A methionine sits on one helix of our target, a transglycosylase SLT domain-containing protein, offering a greasy side chain among charged lysines. The starting design, a 65-residue minibinder, rests against this patch with two helices and a loop.

Target sequence: MASIASKATCIVLASLASAATNTTNTTNTTRIDLNPNAKGACQPTRSGPHACGPNGSQDWLNTGVRGNGWDPPSLDVRNITHIPLKAFYKGVGSPCEKYDRFFKISGMKYDVDPAMLAFIAFHESSCNADAPGPAPGLFQCDPSNCQNGMKQCQRPIMENSDCGAHVLRVALNRAGGNIVYALGLYNGWFTAGDRTGLNGGRGLTEEYPCSGEGRAYRVPPDLNYLHDMLNGWFQGYDMRSEDASTGGTYYCHKH

Starting binder: EKTANFLRYLVQEAMEEYKANPDETKEEAIEELEKQLKEFVELGLITEEQAEEAVEILKKLLEEE

Computed backbone of the complex, before any changes:
């Protein structure tokens, strides 16, 4: 269930990906592996307006969105909690298992954890390589990010996977290993002070997503992206279930 | 270095699969890893020597099981 805001968000990330041709030498140039033994900021909860999961509360992940714009908190990717990839395939991620080789090949090429690729693919398309849209395919990769001069890379699936992994690698490099920032960048979030943002340099806020127009386009669930990723798919929870949606659905202020 | 980390990931995954599947023999676990690594060698992502080292690590871990 992709939203129109997801499309606009991908356009912003495409611009950042173009700028990432200036790859920096970071201390985190080695493959970034998810740490299955890490503990998150709080115990998991799948309900309530301030949902908390092993990787931080939704309010913490969205710091600044209700004010002067997103100011991503710092969480090293090596300190997050997640399930093993094969456990993901045995549960909510079962549609993704047939693409396992692509995640592993792309993961090696771009030095990213194959599990992260599987989680992203599930979020983007439910691991449906035929998922439609302006950026069709497994990773919903914007065509401007297709590698090797390709104008479209929904297929071959290997190229779509490489496209998603490349964007993730760029985001991780810009984030210096801060997984909250990296995932936001992947989804096209922009921070406070970003003068290229739509909100006059305030970064992403809830103003548009929670406006009448934003709600009509079902944009408010996009404010759940970080929580859904870090506390949902990474944990093997079905964030489209009634329990998960109650816990993560409510980021707009009520009146 | 990233190659070594990735190969350790694959070996660990193979061990976890072996332990979780009571019907899988040690020989089957080794063959499955060899098959996977062959593709990486053909793609030029690892060398045959690196693939052989990863298989030997799995063999040693299985012997200790």
């Amino acid at each position: 269930m992709a939203s129109i805001a997801s499309k606009a968000t991908c356009i912003v990330l495409a611009s950042l990906a173009s700028a990432a041709t200036n790859t920096t030498n970071t201390t985190n140039t080695t493959r970034i592996d998810l740490n299955p033994n890490a503990k998150g900021a709080c115990q998991p909860t799948r309900s309530g307006p301030h949902a908390c999961g092993p990787n931080g509360s939704q309010d913490w992940l969205n710091t600044g969105v209700r004010g002067n714009g997103w100011d991503p908190p710092s969480l090293d990717v090596r300190n997050i909690t997640h399930i093993p990839l094969k456990a993901f395939y045995k549960g909510v991620g079962s549609p993704c298992e047939k693409y396992d080789r692509f995640f592993k090949i792309s993961g090696m090429k771009y030095d990213v954890d194959p599990a992260m690729l599987a989680f992203i693919a599930f979020h983007e398309s439910s691991c449906n390589a035929d998922a439609p849209g302006p950026a069709p395919g497994l990773f919903q990769c914007d065509p401007s990010n297709c590698q090797n001069g390709m104008k479209q890379c929904q297929r071959p699936i290997m190229e779509n996977s490489d496209c998603g992994a490349h964007v993730l690698r760029v985001a991780l490099n810009r984030a210096g290993g801060n997984i909250v920032y990296a995932l936001g960048l992947y989804n096209g979030w922009f921070t406070a002070g970003d003068r290229t943002g739509l909100n006059g340099g305030r970064g992403l806020t809830e103003e548009y997503p929670c406006s009448g127009e934003g709600r009509a386009y079902r944009v408010p669930p996009d404010l759940n992206y970080l929580h859904d990723m870090l506390n949902g798919w990474f944990q093997g929870y079905d964030m489209r279930s009634e329990d998960a949606s109650t816990g993560g659905t409510y980021y707009c202020h009520k009146h | 270095e990233k190659t070594a980390n990735f190969l350790r990931y694959l070996v660990q995954e193979a061990m976890e699969e072996y332990k979780a599947n009571p019907d899988e023999t040690k020989e089957e676990a080794i063959e499955e890893l060899e098959k996977q690594l062959k593709e990486f060698v053909e793609l030029g992502l690892i060398t045959e020597e690196q693939a052989e080292e990863a298989v030997e690590i799995l063999k040693k871990l299985l012997e200790e099981e």

Every structure here is computed, and every verdict on binding is a prediction drawn from a modeled interface, not a measurement. Each design adds one binder mutation to the parent sequence, meaning the best binder so far.

Q: Should E13D be avoided?

A: Not necessarily; it is predicted to be neutral. On the binder's first helix, E13 forms a salt bridge with target K104 while sitting near the like-charged target D100. The shorter aspartate keeps the bridge and escapes D100 as the pose shifts, but with no clear benefit, so the parent sequence stays.

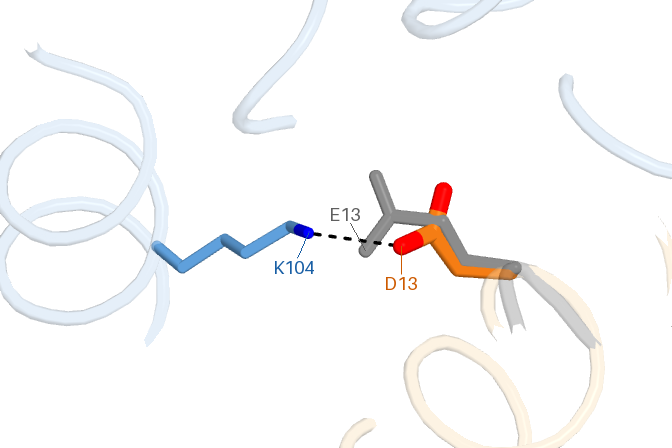
E13D beside target K104, with the old side chain in gray, the new one in orange and the target's residues in blue. These views use one predicted model apiece and draw its polar contacts as dashes; the text counts only contacts that most of the models share.

Q: Does E39D strengthen or weaken the complex with the target?

A: It does neither in the model. On the binder's second helix, either acid pairs with target R101, suggesting some freedom in side-chain length. E39 stays.

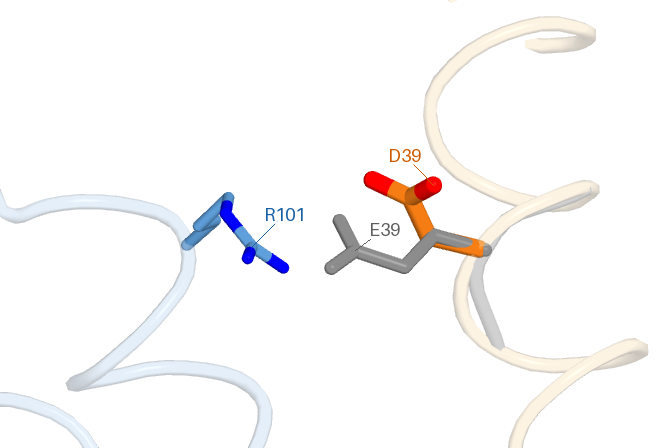
E39D beside target R101.

Q: Would E16Q be a gain or a loss for binding?

A: Neither one, by prediction. Binder E16, on the first helix, has no steady partner, and the uncharged glutamine only grazes target P84. The mutation is set aside.

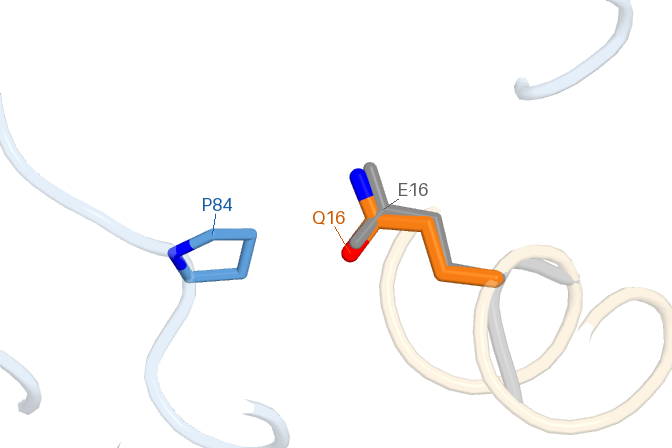
E16Q with target P84.

Q: Should E1Y be avoided?

A: Yes, predicted binding drops. The glutamate at the binder's very tip makes no lasting contact, yet with tyrosine there the binder cannot be placed reliably. The contacts don't explain why, and E1 stays.

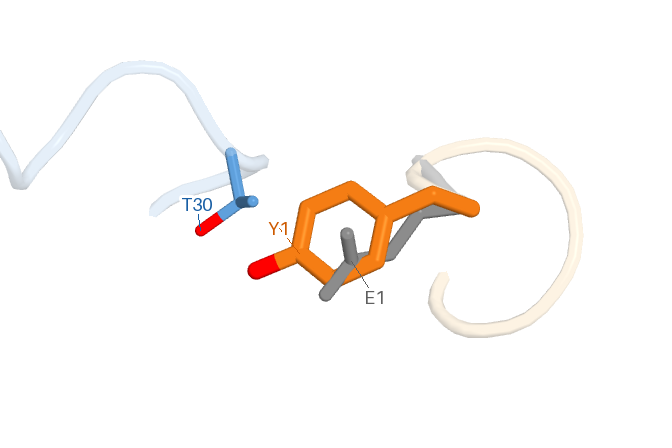
E1Y overlaid on the parent's pose, with target T30.

Q: Does E39R strengthen or weaken the complex?

A: It weakens the modeled complex. The binder gives up the acid that pairs with target R101, and its pose becomes uncertain. Since both glutamate and aspartate work here, repulsion between the arginines is a likely cause. The parent sequence keeps E39.

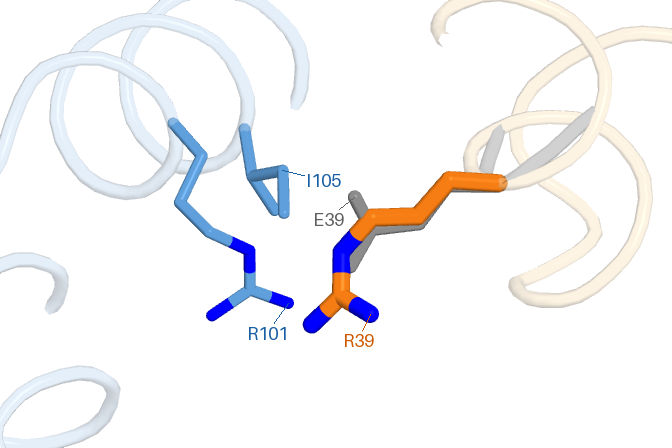
E39R overlaid on the parent's pose, with target R101 and I105.

Q: Would F6Y be a gain or a loss for binding?

A: A predicted loss. On the binder's first helix, F6 lies against target K104 and M108, whereas the tyrosine version finds no dependable pose. Its added hydroxyl may be hard to accommodate against a methionine and the hydrocarbon stem of a lysine. F6 stays.

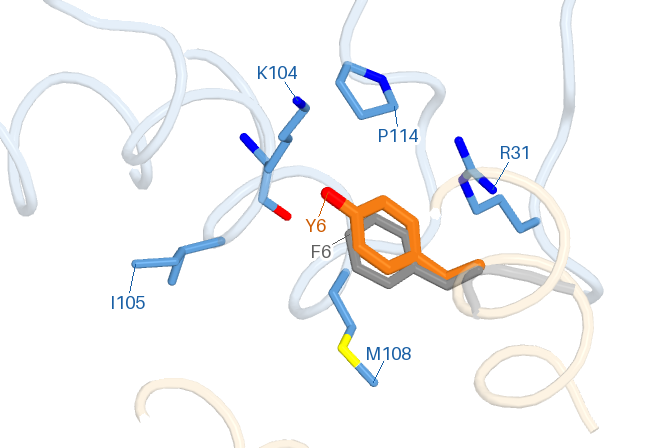
F6Y overlaid on the parent's pose, among target R31, K104, I105, M108 and P114.

Q: Is E17Q one to avoid?

A: Not necessarily; expected binding is about the same. Glutamate and glutamine both just brush target K86 from the first helix, so the charge seems to contribute little. The parent sequence is unchanged.

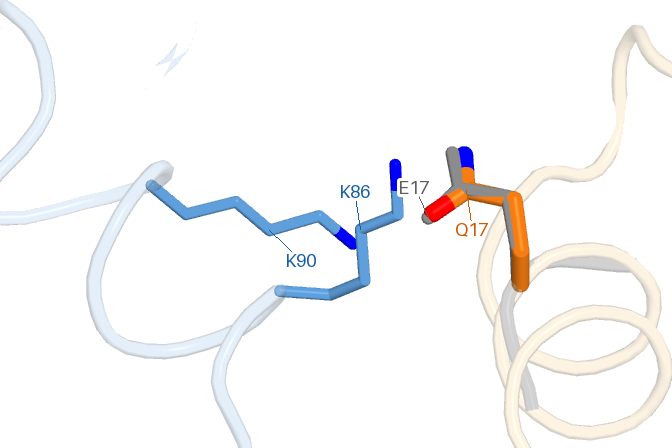
E17Q with target K86 and K90.

Q: Does L45I make the complex stronger or weaker?

A: Neither, the model says. Binder L45, in a loop, touches target M108, and isoleucine reaches target I105 as well. But the pose shifts, and binder K2, T3 and F40 lose touch with target D111, M108 and K104, respectively. The changes may cancel out, and L45 stays.

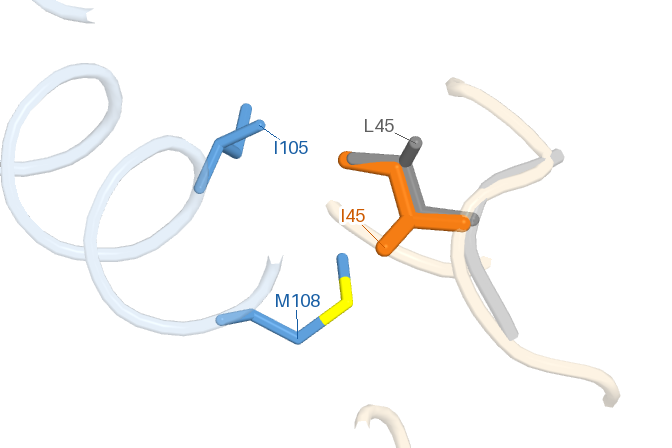
L45I beside target I105 and M108.

Q: Would K2E be a gain or a loss?

A: Neither one for predicted binding. At the start of the first helix, glutamate rests against target D111 as lysine does, though now like charges meet. Binder F6 picks up target P114, while binder T3 lets go of target M108. The mutation is not kept.

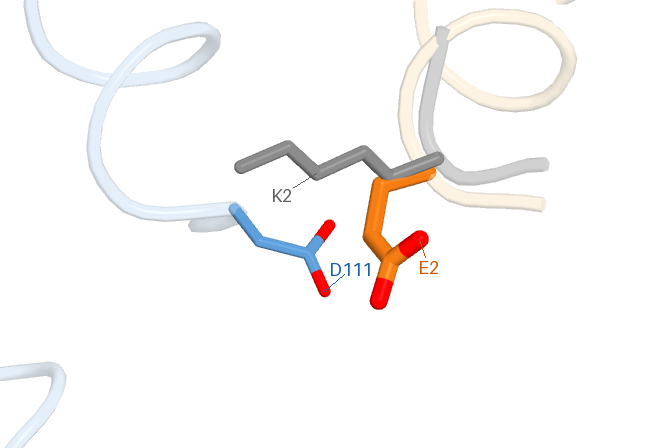
K2E beside target D111.

Q: Should Y9W be avoided?

A: No, it greatly boosts predicted binding. On the first helix, binder Y9 touches only target P114. Tryptophan keeps that contact, spreads onto target L85 and K104, and hydrogen-bonds to target D113. Its broad ring and NH donor seem well suited to this partly greasy, partly polar spot.

The pose shifts too. Binder N5 gains a hydrogen bond to target D111. Binder E13 leaves target D100 and its salt bridge with K104, settling against target L85 and hydrogen-bonding to its backbone. This design becomes the parent sequence.

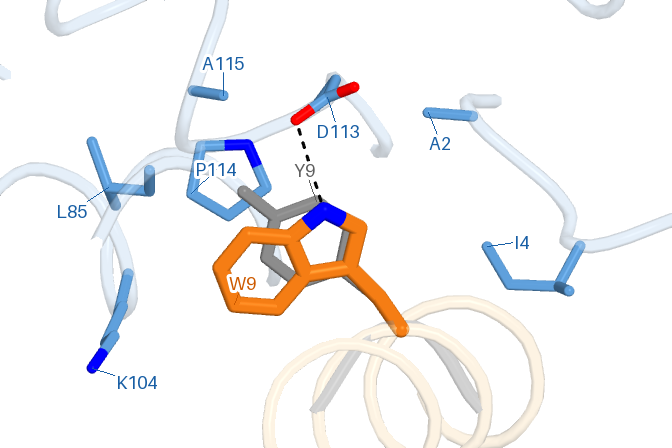
Y9W among target residues including L85, K104, D113 and P114.

Q: Does F6W strengthen or weaken the complex?

A: It sharply weakens the predicted complex. Binder F6 now nestles against target K104, M108 and P114, and with tryptophan no convincing pose emerges. Taken with F6Y, this suggests a space that resists extra bulk or polarity. F6 stays.

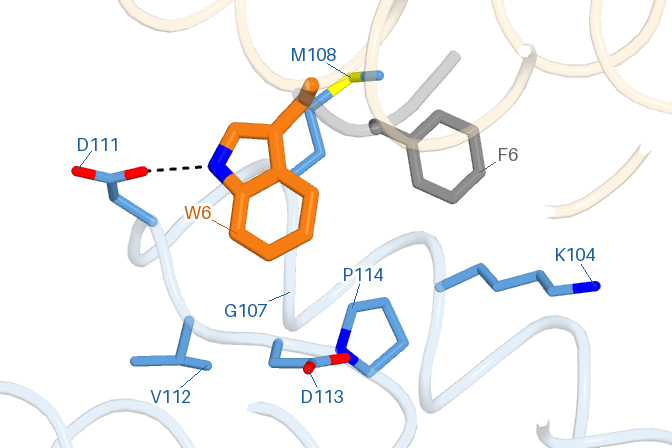
F6W with target residues including K104, M108 and P114.

Q: Would A20Y be a gain or a loss for binding?

A: A predicted gain. Late in the first helix, the small alanine has no steady contact, while tyrosine reaches target P84 and A87. Aromatic rings often stack well on proline, which may help here. In the shifted pose, binder E32 forms a salt bridge with target K86 and binder W9 presses against target D113, although binder E13 loses a hydrogen bond to the K86 backbone. A20Y joins Y9W in the parent sequence.

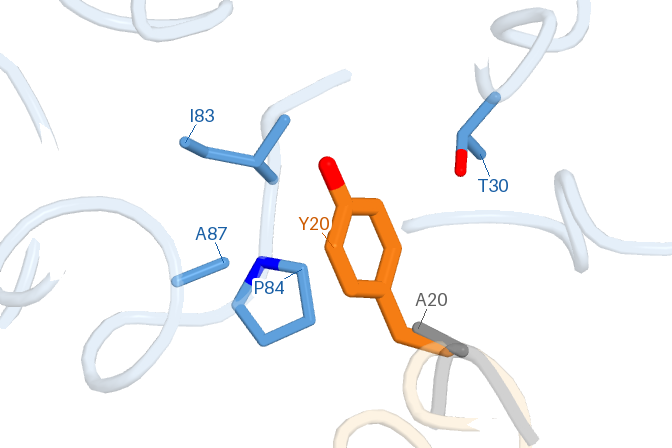
A20Y with target T30, I83, P84 and A87.

Q: Should F40I be avoided?

A: Yes, modeled binding drops steeply. From the second helix, binder F40 covers target K104 and I105. With isoleucine the pose moves and the position holds no steady contact, probably because the branched side chain lacks the ring's reach. F40 stays.

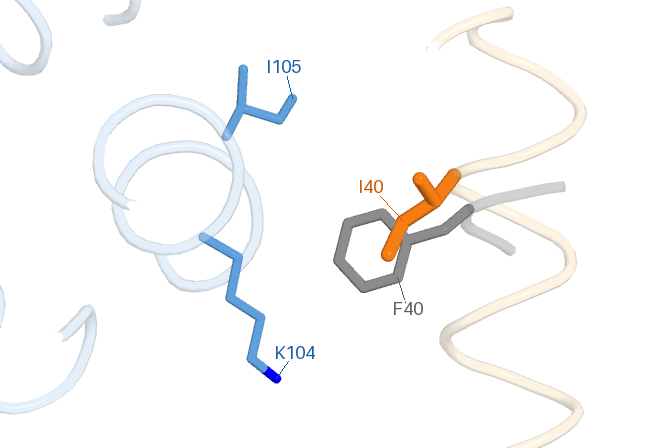
F40I with target K104 and I105.

Q: Does W9I strengthen or weaken the complex?

A: It is predicted to weaken it severely. Binder W9 spans target L85, K104, D113 and P114, while the isoleucine design has no trustworthy pose. Isoleucine offers neither a broad face nor a hydrogen bond for target D113, so greasiness alone appears insufficient. W9 stays.

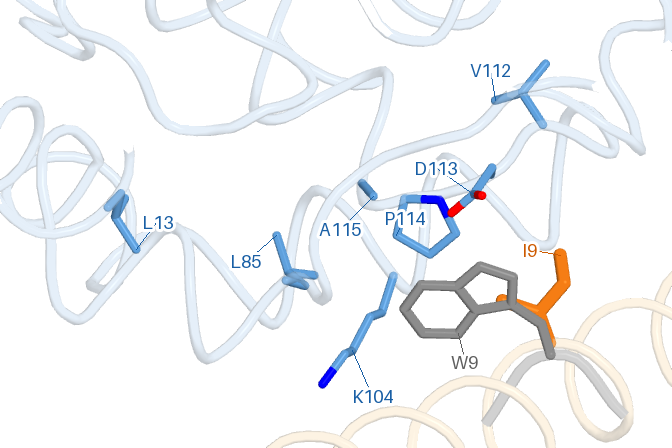
W9I among target residues including L85, K104, D113 and P114.

Q: Would E32Y be a gain or a loss?

A: A loss in computed binding. Tyrosine on the second helix still leans on target K86 but cannot replace glutamate's salt bridge. The pose also shifts: binder T3 regains target M108, and binder W9 trades target K104 and the D113 hydrogen bond for contact with target D111 and V112. Either the lost bridge or the altered seating of W9 could be responsible. E32 stays.

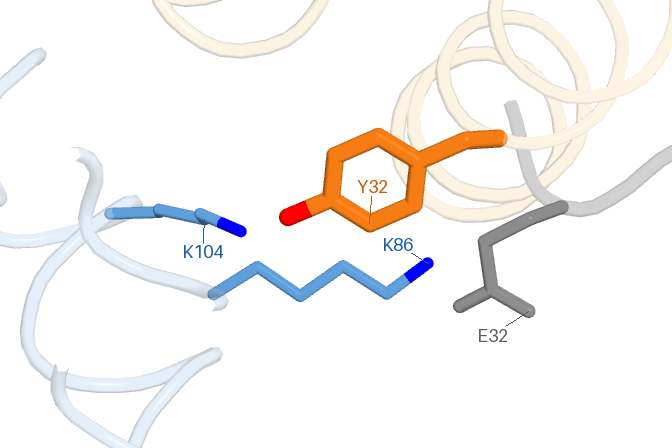
E32Y with target K86 and K104.

Q: Is F6Q one to avoid?

A: Yes, expected binding falls. Glutamine keeps the phenylalanine's contact with target M108 but not with K104. As the pose shifts, binder R8 and W9 gain polar links to target D111, but W9 loses target K104 and its hydrogen bond to D113, and binder K2 loses one to the backbone of target K109. Every replacement tried here adds a polar group, suggesting that a plain nonpolar ring fits best. F6 stays.

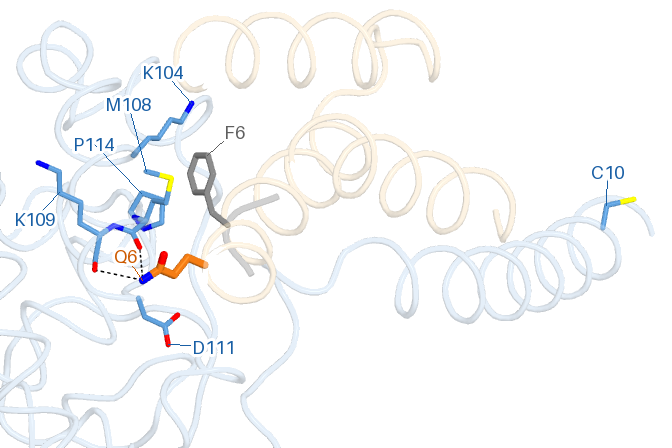
F6Q with target residues including K104, M108, K109 and D111.

Q: Does K19Y strengthen or weaken the complex?

A: It weakens it greatly in the model. Neither side chain at this first-helix position holds onto the target, so there is no direct explanation. The cost may come from the shifted pose, in which binder W9 slips just as it does with E32Y and binder E32 no longer lies against target K86. K19 stays.

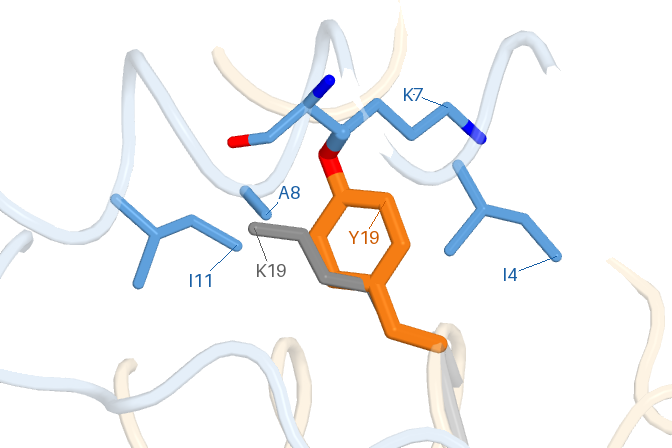
K19Y with target I4, K7, A8 and I11.

Q: Would E16H be a gain or a loss for binding?

A: A gain, by prediction. Where binder E16 only skims target P84, histidine fits against target P36, H82, I83 and P84. The neutral result for E16Q, albeit in an earlier parent sequence, suggests that the ring's shape matters more than removing the charge. E16H is carried forward.

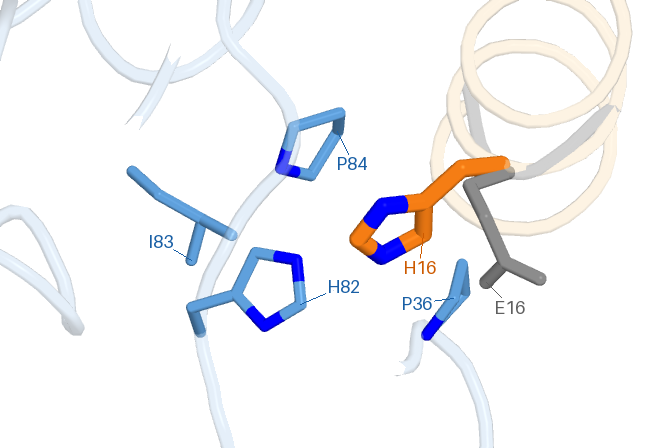
E16H among target P36, H82, I83 and P84.

The best design overall combines Y9W, E16H and A20Y, and is predicted to bind far better than the start, with a confidently modeled interface.

Final binder: EKTANFLRWLVQEAMHEYKYNPDETKEEAIEELEKQLKEFVELGLITEEQAEEAVEILKKLLEEE

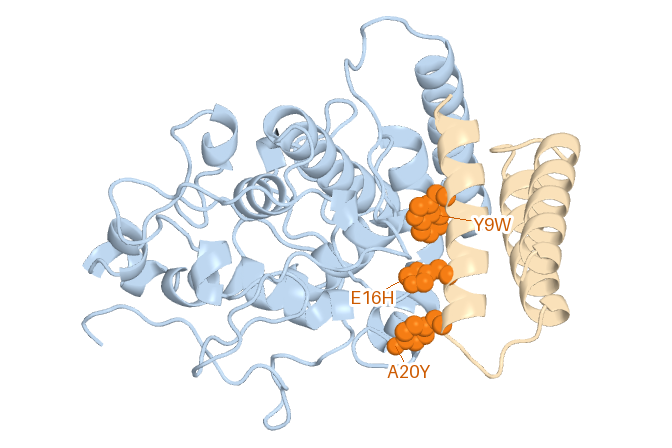
The whole final complex, with the target in pale blue, the binder in pale orange and the side chains that differ from the start as orange spheres.

So what does this target want? The predictions favor a row of rings along the binder's first helix: phenylalanine at 6 against target K104 and M108, tryptophan at 9 against target L85, K104, D113 and P114, and histidine at 16 and tyrosine at 20 around target P84. On the second helix, they favor phenylalanine at 40 over target K104 and I105, and glutamate at 32 opposite target K86. Binder K2, N5, Q12, E13 and Q36 add hydrogen bonds around this core.

The predictions argue against larger or more polar residues at binder position 6, isoleucine in place of the rings at 9 or 40, and arginine at 39 facing target R101. Nor do they reward aromatics everywhere, since tyrosine at 1, 19 or 32 lowers expected binding. A new ring is favored where it fits the space and reaches more of the target's surface.